# Tuning a minibinder against a carboxymuconolactone decarboxylase family protein

The surface this binder covers is made of helices, with greasy side chains lying among polar and positively charged ones. It belongs to the target, a carboxymuconolactone decarboxylase family protein from Actinomycetota. The binder, 84 residues long, meets it mainly with its second and fourth helices.

Target sequence: MGAAMAENGEKVMGRFLGAENVERGQAFLEALDPELHRYVIEFVYGQVYSGDVLDPKTRALCTVAMLACLDQQLQLAVYARSARRLGASEDEIREVLRQVAVYGGFPCAWNALATMKRALANAPDISA

Starting binder: SDILDELADPNAPRSPQGFVAMFMRIYLDILAGLGSPEEILRRIDRTEAILRRHARSDEFTPDERREFAALLPLADALRRLLAQ

Backbone model:
Amino acid sequence: MGAAMAENGEKVMGRFLGAENVERGQAFLEALDPELHRYVIEFVYGQVYSGDVLDPKTRALCTVAMLACLDQQLQLAVYARSARRLGASEDEIREVLRQVAVYGGFPCAWNALATMKRALANAPDISA
Amino acid sequence: SDILDELADPNAPRSPQGFVAMFMRIYLDILAGLGSPEEILRRIDRTEAILRRHARSDEFTPDERREFAALLPLADALRRLLAQ
Repeated sequence: MGAAMAENGEKVMGRFLGAENVERGQAFLEALDPELHRYVIEFVYGQVYSGDVLDPKTRALCTVAMLACLDQQLQLAVYARSARRLGASEDEIREVLRQVAVYGGFPCAWNALATMKRALANAPDISA
Repeated sequence: SDILDELADPNAPRSPQGFVAMFMRIYLDILAGLGSPEEILRRIDRTEAILRRHARSDEFTPDERREFAALLPLADALRRLLAQ
């Protein structure tokens, strides 16, 4: 169970977050909490996100919608980028966020649109 | 500079959980491509500096100081993620 499941979870996580980010980010998650890190790898990506009924693009768009409705802006920024990595256009992401207004409310939709714009743009011009 | 600004910040975290939240935010920003590497590195350095100050400050109990010190590896791990 351990090695094969962990290897599969890392591969799937890399599909969503970028293989370099997974490889270089493991020390952070391990230092934060080894058990939650293991659950993220083995359960979240190794089981839940490894399903093949939804293609990865569709799964990323669903994740964007859920995070937007929950007003989880930090994780939303990550998954808006994941959706683009997996082939979603900015227009497709925007259409998902319009649906957020119906059930998550306009504040969540506006927050999510601002976050999407920031995450999908070049680096912001912020001077110290 | 940036470190002095953070040290003067009255809203700087006073609990280990606050530092975990700050480090988690940096982690997520790196994954989302938000901020230049230089800006992110300054945030890591500033957060670590405040954390080190708390880990040796008499205003906290010995157990609290140990909890702060235990978080220092998160800064090094974030530098590795940001890396080269």

Every structure and verdict on binding here is computed, and nothing was measured. Each round mutates the baseline, the best design so far, and is judged against it.

## Round 1: position 41

With glutamine in place of the binder's Leu41, the interaction is predicted to be undisturbed. The position lies in the third helix, and neither side chain keeps steady contact with the target, which probably explains the indifference. The baseline stays.

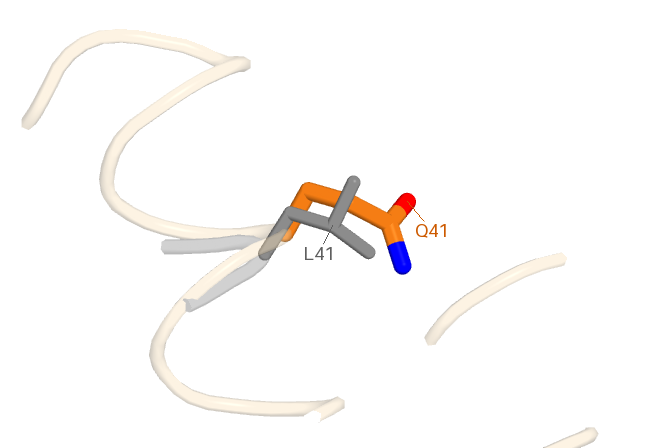
Glutamine in place of binder Leu41, with the old side chain gray and the new one orange; target residues, blue in these close-ups, are too distant to appear. The close-ups each come from a single predicted structure, whose polar contacts are dashed; some don't hold up in repeat predictions, and the text doesn't count them.

## Round 2: positions 28 and 78

Isoleucine goes in place of both Leu28 and Leu78 of the binder, and predicted binding deteriorates sharply. In the baseline, Leu28 in the second helix rests against the target's Leu74, Gln75 and Val78, while Leu78 in the fourth meets the target's Phe28.

The variant has no reliable docked structure. Isoleucine branches next to the backbone and may fit these sites poorly, but the round cannot divide the blame. Both leucines stay.

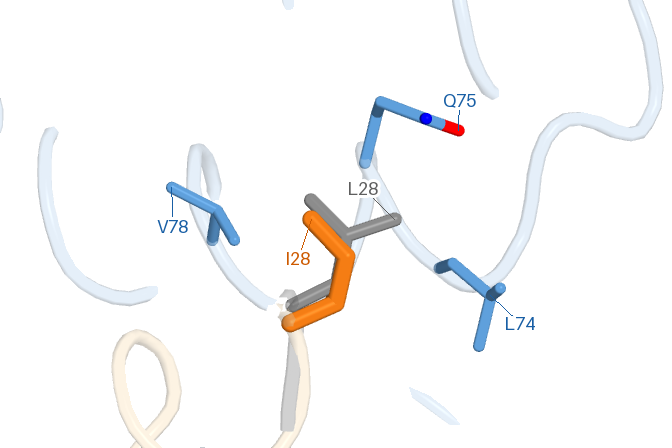
Isoleucine in place of binder Leu28, with target Leu74, Gln75 and Val78.

## Round 3: position 9

Glycine in place of the binder's Asp9 probably makes no real difference to predicted affinity. This loop position has no lasting contact with the target before or after, so the lost charge costs no interaction there. The mutation is not kept.

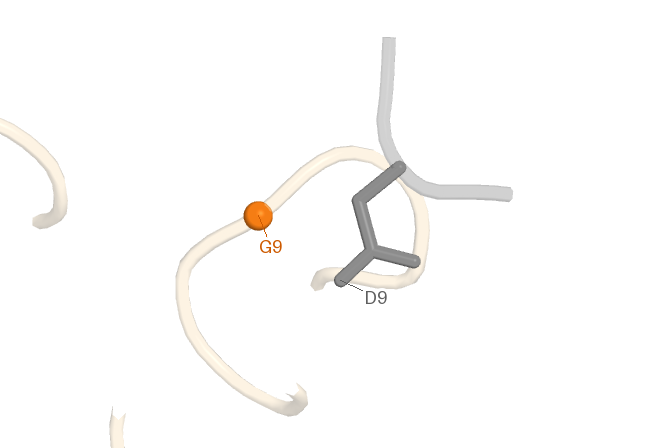
Glycine in place of binder Asp9, with the old binder laid onto the new pose and no target residue near enough to draw.

## Round 4: positions 25 and 34

The variant with histidine in place of the binder's Arg25 and glutamate in place of its Leu34 is predicted to enhance affinity. His25, in the second helix, touches the target's Leu74 as the arginine did. In the following loop, Leu34 simply leaned on the target's Arg118. Glu34 keeps that contact, adds a salt bridge to the same arginine and hydrogen-bonds to the target's Asn122.

An acid beside a positive charge is a plausible source of the gain, although neither mutation is tried alone. Both enter the baseline.

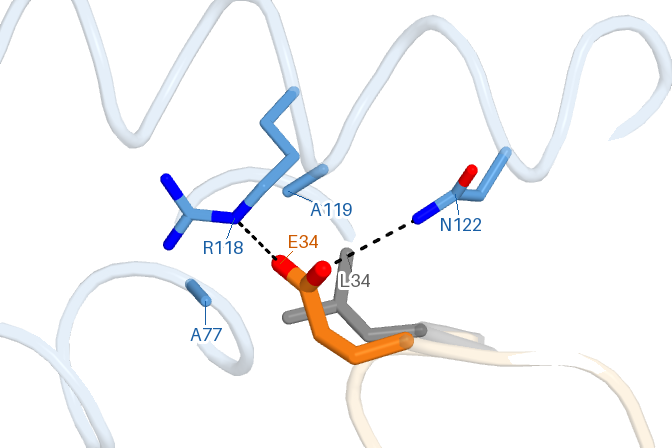
Glutamate in place of binder Leu34, with target Ala77, Arg118, Ala119 and Asn122.

## Round 5: position 28

With isoleucine in place of the binder's Leu28, this time alone, the modelled complex seems more loosely bound. Leucine reaches the target's Leu74, Gln75 and Val78, whereas isoleucine retains only Leu74. The two are isomers, so shape is the likely issue: bulk near the backbone covers less of the patch. Leu28 stays.

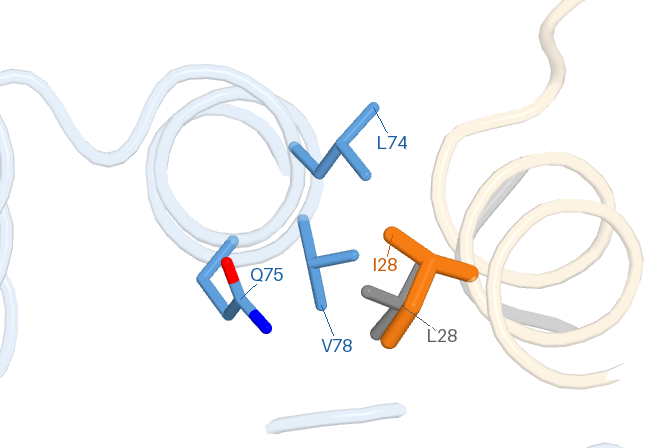
Isoleucine in place of binder Leu28, beside target Leu74, Gln75 and Val78.

## Round 6: position 31

The model suggests that glutamine in place of the binder's Leu31 leaves affinity far lower than before. Leu31, late in the second helix, lies against the target's Asn21 and Val78, and its backbone hydrogen-bonds to the target's Arg81. The variant cannot be placed on the target with confidence. A polar amide is probably a poor substitute for hydrocarbon against the valine, and the baseline stands.

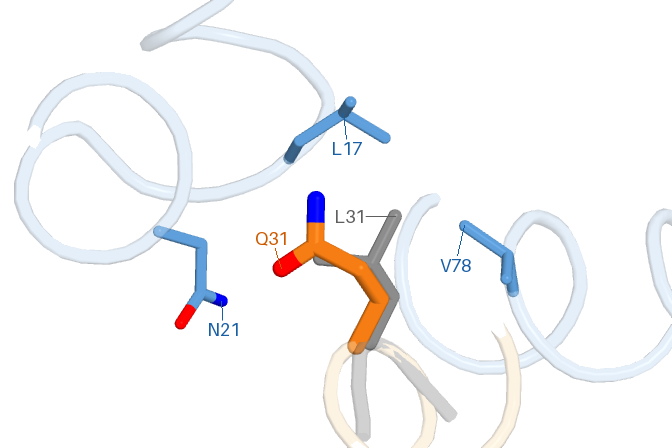
Glutamine in place of binder Leu31, with target Leu17, Asn21 and Val78.

## Round 7: position 78

Putting valine in place of the binder's Leu78 is predicted to undermine the interaction. Both residues touch the target's Phe28, so the contacts alone do not explain the loss. Valine is shorter and, like isoleucine, branched at its base, so it may sit less snugly on the ring. Leucine is retained.

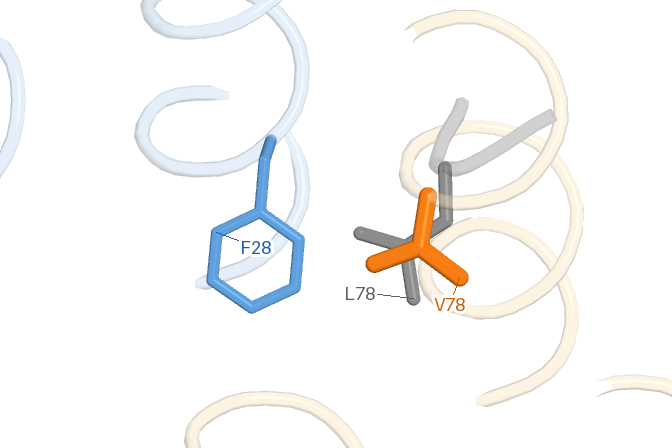
Valine in place of binder Leu78, with target Phe28.

## Round 8: position 77

Glycine goes in place of the binder's Ala77, and predicted binding improves over the baseline. Alanine, in the fourth helix, presses against the target's Ala27 and Phe28, while glycine only grazes these and the target's Arg24.

Lighter contact does not explain a gain, and glycine usually destabilizes a helix. Removing the methyl group may let the neighbors settle better, but that is conjecture. Gly77 joins the baseline.

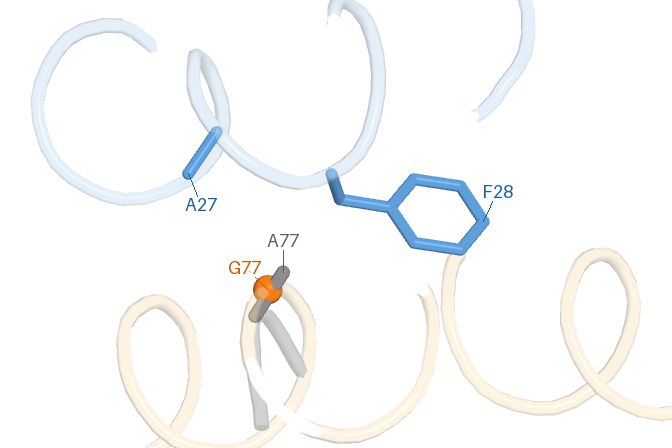
Glycine in place of binder Ala77, with target Ala27 and Phe28.

## Round 9: positions 78 and 80

Tyrosine in place of the binder's Leu78, together with glutamine in place of its Arg80, probably means a large loss in predicted affinity. In the baseline these fourth-helix residues meet the target's Phe28 and Ala27, respectively. The variant yields no trustworthy pose. Tyrosine may be too bulky for a site that leucine fits, though the glutamine could contribute. Neither is kept.

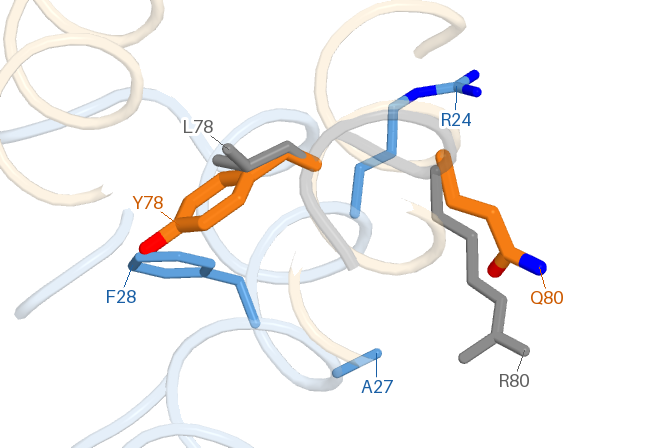
Tyrosine and glutamine in place of binder Leu78 and Arg80, laid onto the earlier design's pose, with target Arg24, Ala27 and Phe28.

## Round 10: positions 74 and 81

The variant with asparagine in place of the binder's Leu74 and tryptophan in place of its Leu81, both in the fourth helix, is predicted to lower affinity. Asn74 keeps leucine's contacts with the target's Phe28, Ala31 and Leu32, and adds a hydrogen bond to the backbone of Leu32. Trp81 still lies along the target's Asn21, Arg24 and Gly25, but a backbone-to-backbone hydrogen bond with Arg24 disappears. The binder's Val20 also comes to touch target Leu32.

The new contacts may not repay that lost bond and the cost of an amide on a greasy patch. The baseline is unchanged.

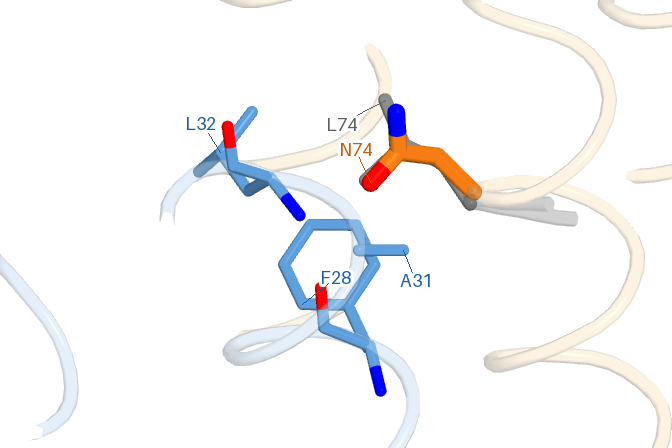
Asparagine in place of binder Leu74, with target Phe28, Ala31 and Leu32.

## Round 11: positions 74 and 81

With arginine in place of both Leu74 and Leu81 of the binder, the complex is predicted to be much more loosely bound. No dependable pose emerges. One positive charge would face the nonpolar patch around the target's Phe28, and the other would sit near the target's Arg24. Either could be costly, and both leucines remain.

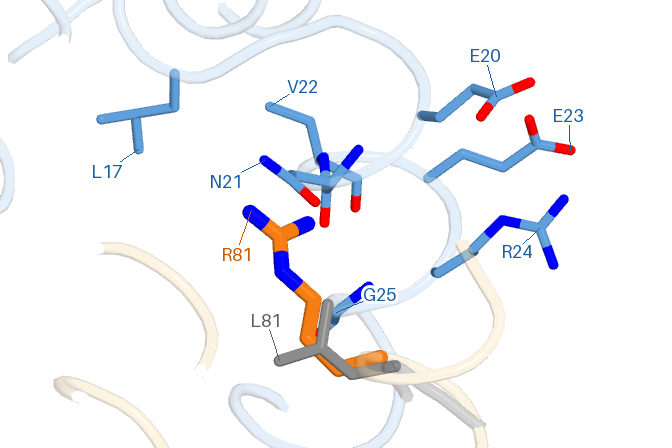
Arginine in place of binder Leu81, laid onto the earlier design's pose, with target residues including Asn21, Arg24 and Gly25.

## Round 12: position 80

The model suggests that glycine in place of the binder's Arg80 leaves affinity about where it was. Arginine rests on the target's Ala27, while glycine merely brushes the target's Arg24. The side chain appears dispensable, which points toward the tyrosine as the problem in round 9 without proving it. The baseline keeps Arg80.

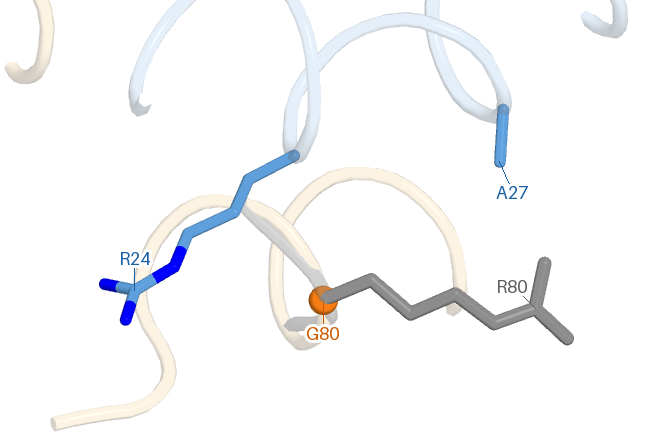
Glycine in place of binder Arg80, with target Arg24 and Ala27.

## Round 13: positions 74 and 81

Isoleucine in place of the binder's Leu74 and aspartate in place of its Leu81 are predicted to undermine the interaction severely. Ile74 keeps the same partners as leucine. Asp81 still touches the target's Arg24 and Gly25, but loses Asn21 and the backbone bond to Arg24. It instead contacts the target's Ala27 and hydrogen-bonds to the backbone there and at Phe28.

Elsewhere, binder Tyr27 gains target Gly25 and binder Gln84 gains target Glu23, while binder Phe23 leaves target Phe28 and binder Glu34 no longer rests on target Arg118. Such scattered changes suggest that the binder has shifted to a poorer seat. The pair is dropped.

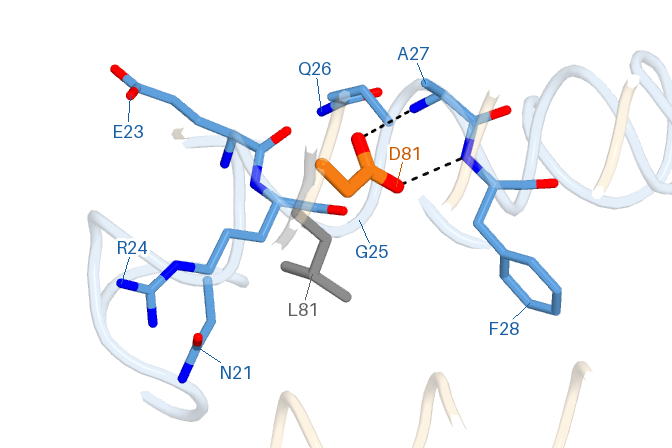
Aspartate in place of binder Leu81, with target residues including Arg24, Gly25, Ala27 and Phe28.

## Round 14: positions 32 and 80

Histidine goes in place of the binder's Ala32 and tyrosine in place of its Arg80, and predicted binding falls far below the baseline. Ala32, at the end of the second helix, tucks against the target's Ala77 and Val78 while its backbone hydrogen-bonds to the target's Arg81. Arg80 touches the target's Ala27.

The variant has no convincing placement. A ring may not fit where alanine's methyl sits, although tolerance of glycine at position 80 does not clear tyrosine. Neither mutation is carried forward.

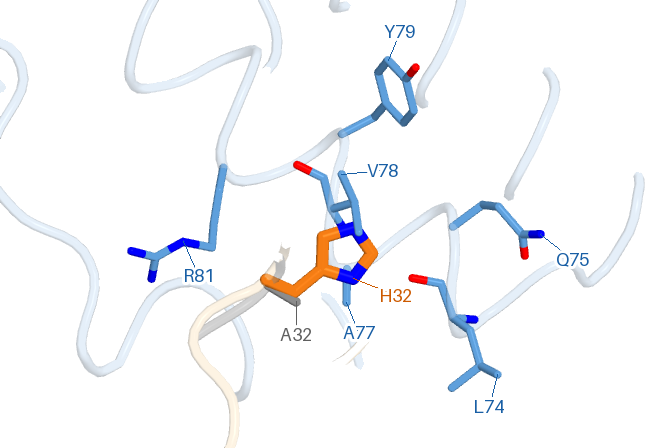
Histidine in place of binder Ala32, laid onto the earlier design's pose, with target residues including Ala77, Val78 and Arg81.

## Round 15: positions 23 and 74

Methionine in place of the binder's Phe23, with arginine in place of its Leu74, probably brings a large loss in predicted affinity. Both original residues lie against the target's Phe28, one from the second helix and one from the fourth. As in round 11, a variant carrying Arg74 cannot be docked reliably. Charge on this greasy patch is the common suspect, but losing the aromatic ring may also matter. The baseline holds.

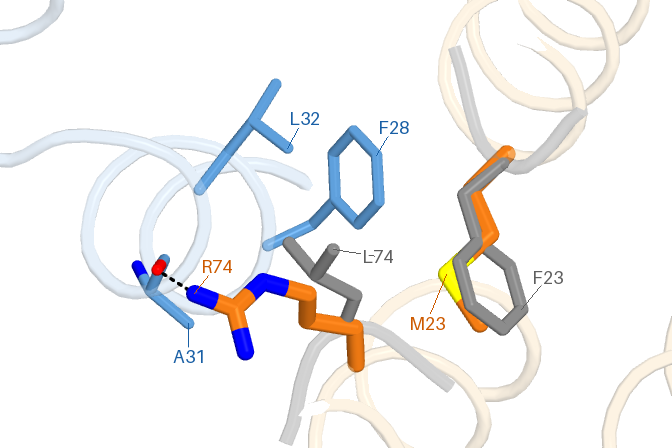
Arginine and methionine in place of binder Leu74 and Phe23, with target Phe28, Ala31 and Leu32.

## Round 16: positions 28 and 82

The variant with phenylalanine in place of the binder's Leu28 and alanine in place of its Leu82 is predicted to enhance affinity. The new ring keeps leucine's partners, the target's Leu74, Gln75 and Val78, and binder Met24 gains contact with target Leu32. Position 82, in the fourth helix, has no steady target contact either way.

A broader nonpolar side chain may cover the patch that isoleucine only partly reached, though an indirect effect of Ala82 cannot be excluded. Both mutations enter the baseline.

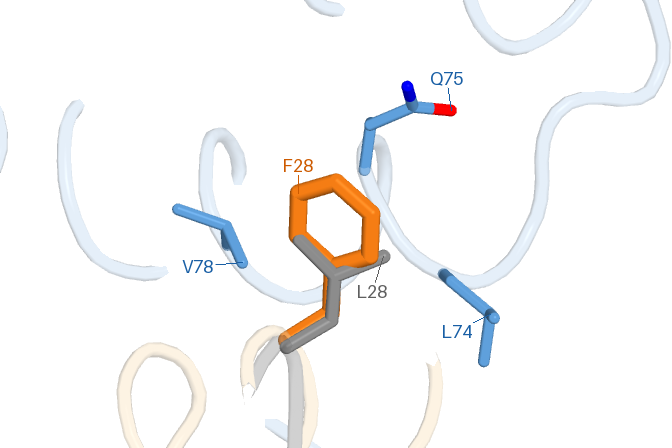
Phenylalanine in place of binder Leu28, with target Leu74, Gln75 and Val78.

## Round 17: positions 74 and 84

With tyrosine in place of the binder's Leu74 and glutamate in place of its Gln84, the modelled complex seems far more loosely bound. Tyr74 still meets the target's Phe28, Ala31 and Leu32, and adds a hydrogen bond to the backbone of Ala31. The terminal residue only skims the target's Arg24 in either form, and binder Arg80 loses target Ala27.

These changes hardly explain so large a drop, though the bigger ring may nudge the fourth helix out of position. Neither mutation is kept.

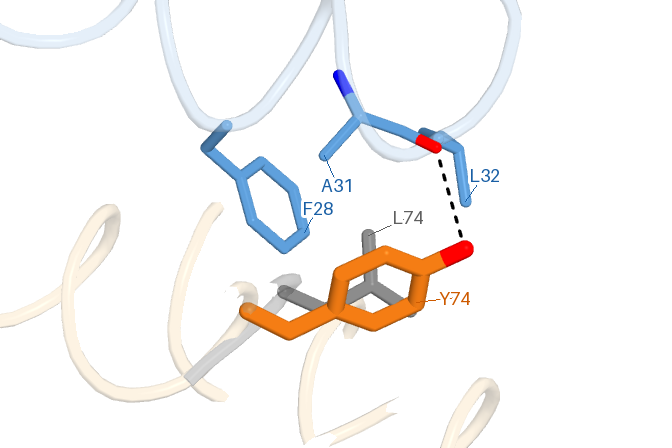
Tyrosine in place of binder Leu74, with target Phe28, Ala31 and Leu32.

## Round 18: positions 22 and 41

The model suggests that alanine in place of the binder's Met22 and glutamine in place of its Leu41 leave affinity essentially unchanged. Neither position steadily touches the target before or after, even though Met22 belongs to the second helix, which supplies much of the interface. The baseline stays.

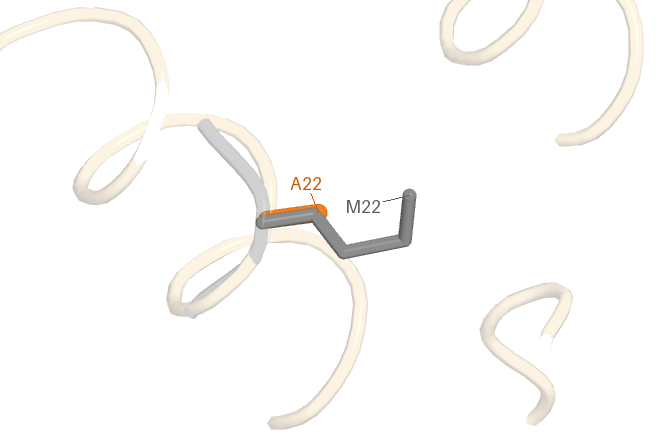
Alanine in place of binder Met22, with no target residue near enough to draw.

## Round 19: positions 28 and 29

Histidine in place of the binder's Phe28 and leucine in place of its Asp29 are predicted to weaken the interaction. His28 keeps the target's Leu74 and Gln75 but loses Val78. Leu29 settles against target Leu74, which the aspartate scarcely touched.

The smaller, more polar ring probably gives up more than its neighbor adds. The isoleucine of round 5 also lost target Val78, which supports that reading. The pair is not kept.

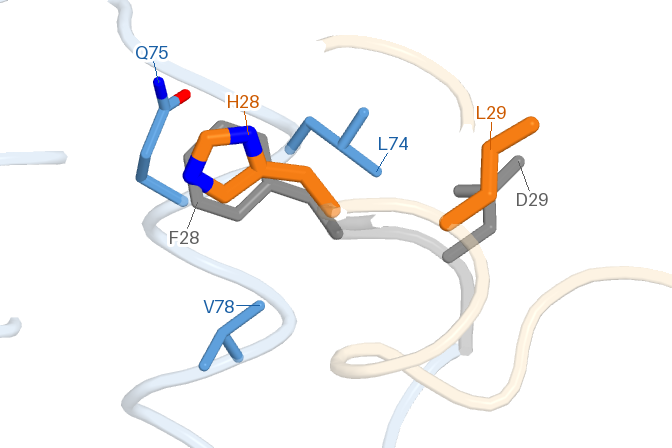
Histidine and leucine in place of binder Phe28 and Asp29, with target Leu74, Gln75 and Val78.

## The resulting design

The best design overall comes from round 16 and differs from the start by His25, Phe28, Glu34, Gly77 and Ala82. It is predicted to bind far better than the starting binder, and its interface is modelled with confidence.

Final binder: SDILDELADPNAPRSPQGFVAMFMHIYFDILAGEGSPEEILRRIDRTEAILRRHARSDEFTPDERREFAALLPLADGLRRLAAQ

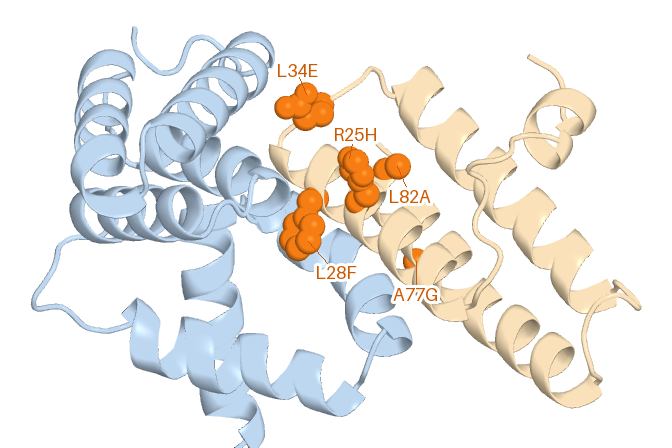
The whole final complex, with the target pale blue, the binder pale orange and the side chains that differ from the start as orange spheres.

## What this target wants from a binder

The predictions favor nonpolar cover for two patches. Around the target's Phe28 and Leu32, the binder uses Phe23, Met24, Tyr27, Leu74 and Leu78, with Leu81 alongside at the target's Arg24 and Gly25. No variant replacing any of these leucines matches its baseline, although only position 78 is changed alone. Glycine is favored over alanine at binder position 77, for unclear reasons.

Around the target's Leu74 and Val78, the predictions favor a large nonpolar side chain at binder position 28 that reaches the valine, with phenylalanine in the best design. They also favor leucine at 31 and, less certainly, a small residue at 32. At the edge, glutamate at binder position 34, introduced with His25, complements the target's Arg118. In the final model, the hydrogen bond to the target's Asn122 comes from the backbone of binder Gly33.

Binder positions 9, 22 and 41 tolerate the changes tried, and position 80 tolerates glycine. The predictions argue against polar or charged groups on the greasy patches, branching near the backbone at binder positions 28 and 78, and probably rings at 32, 74 and 78. They also discourage giving up a well-fitted leucine merely to gain a hydrogen bond.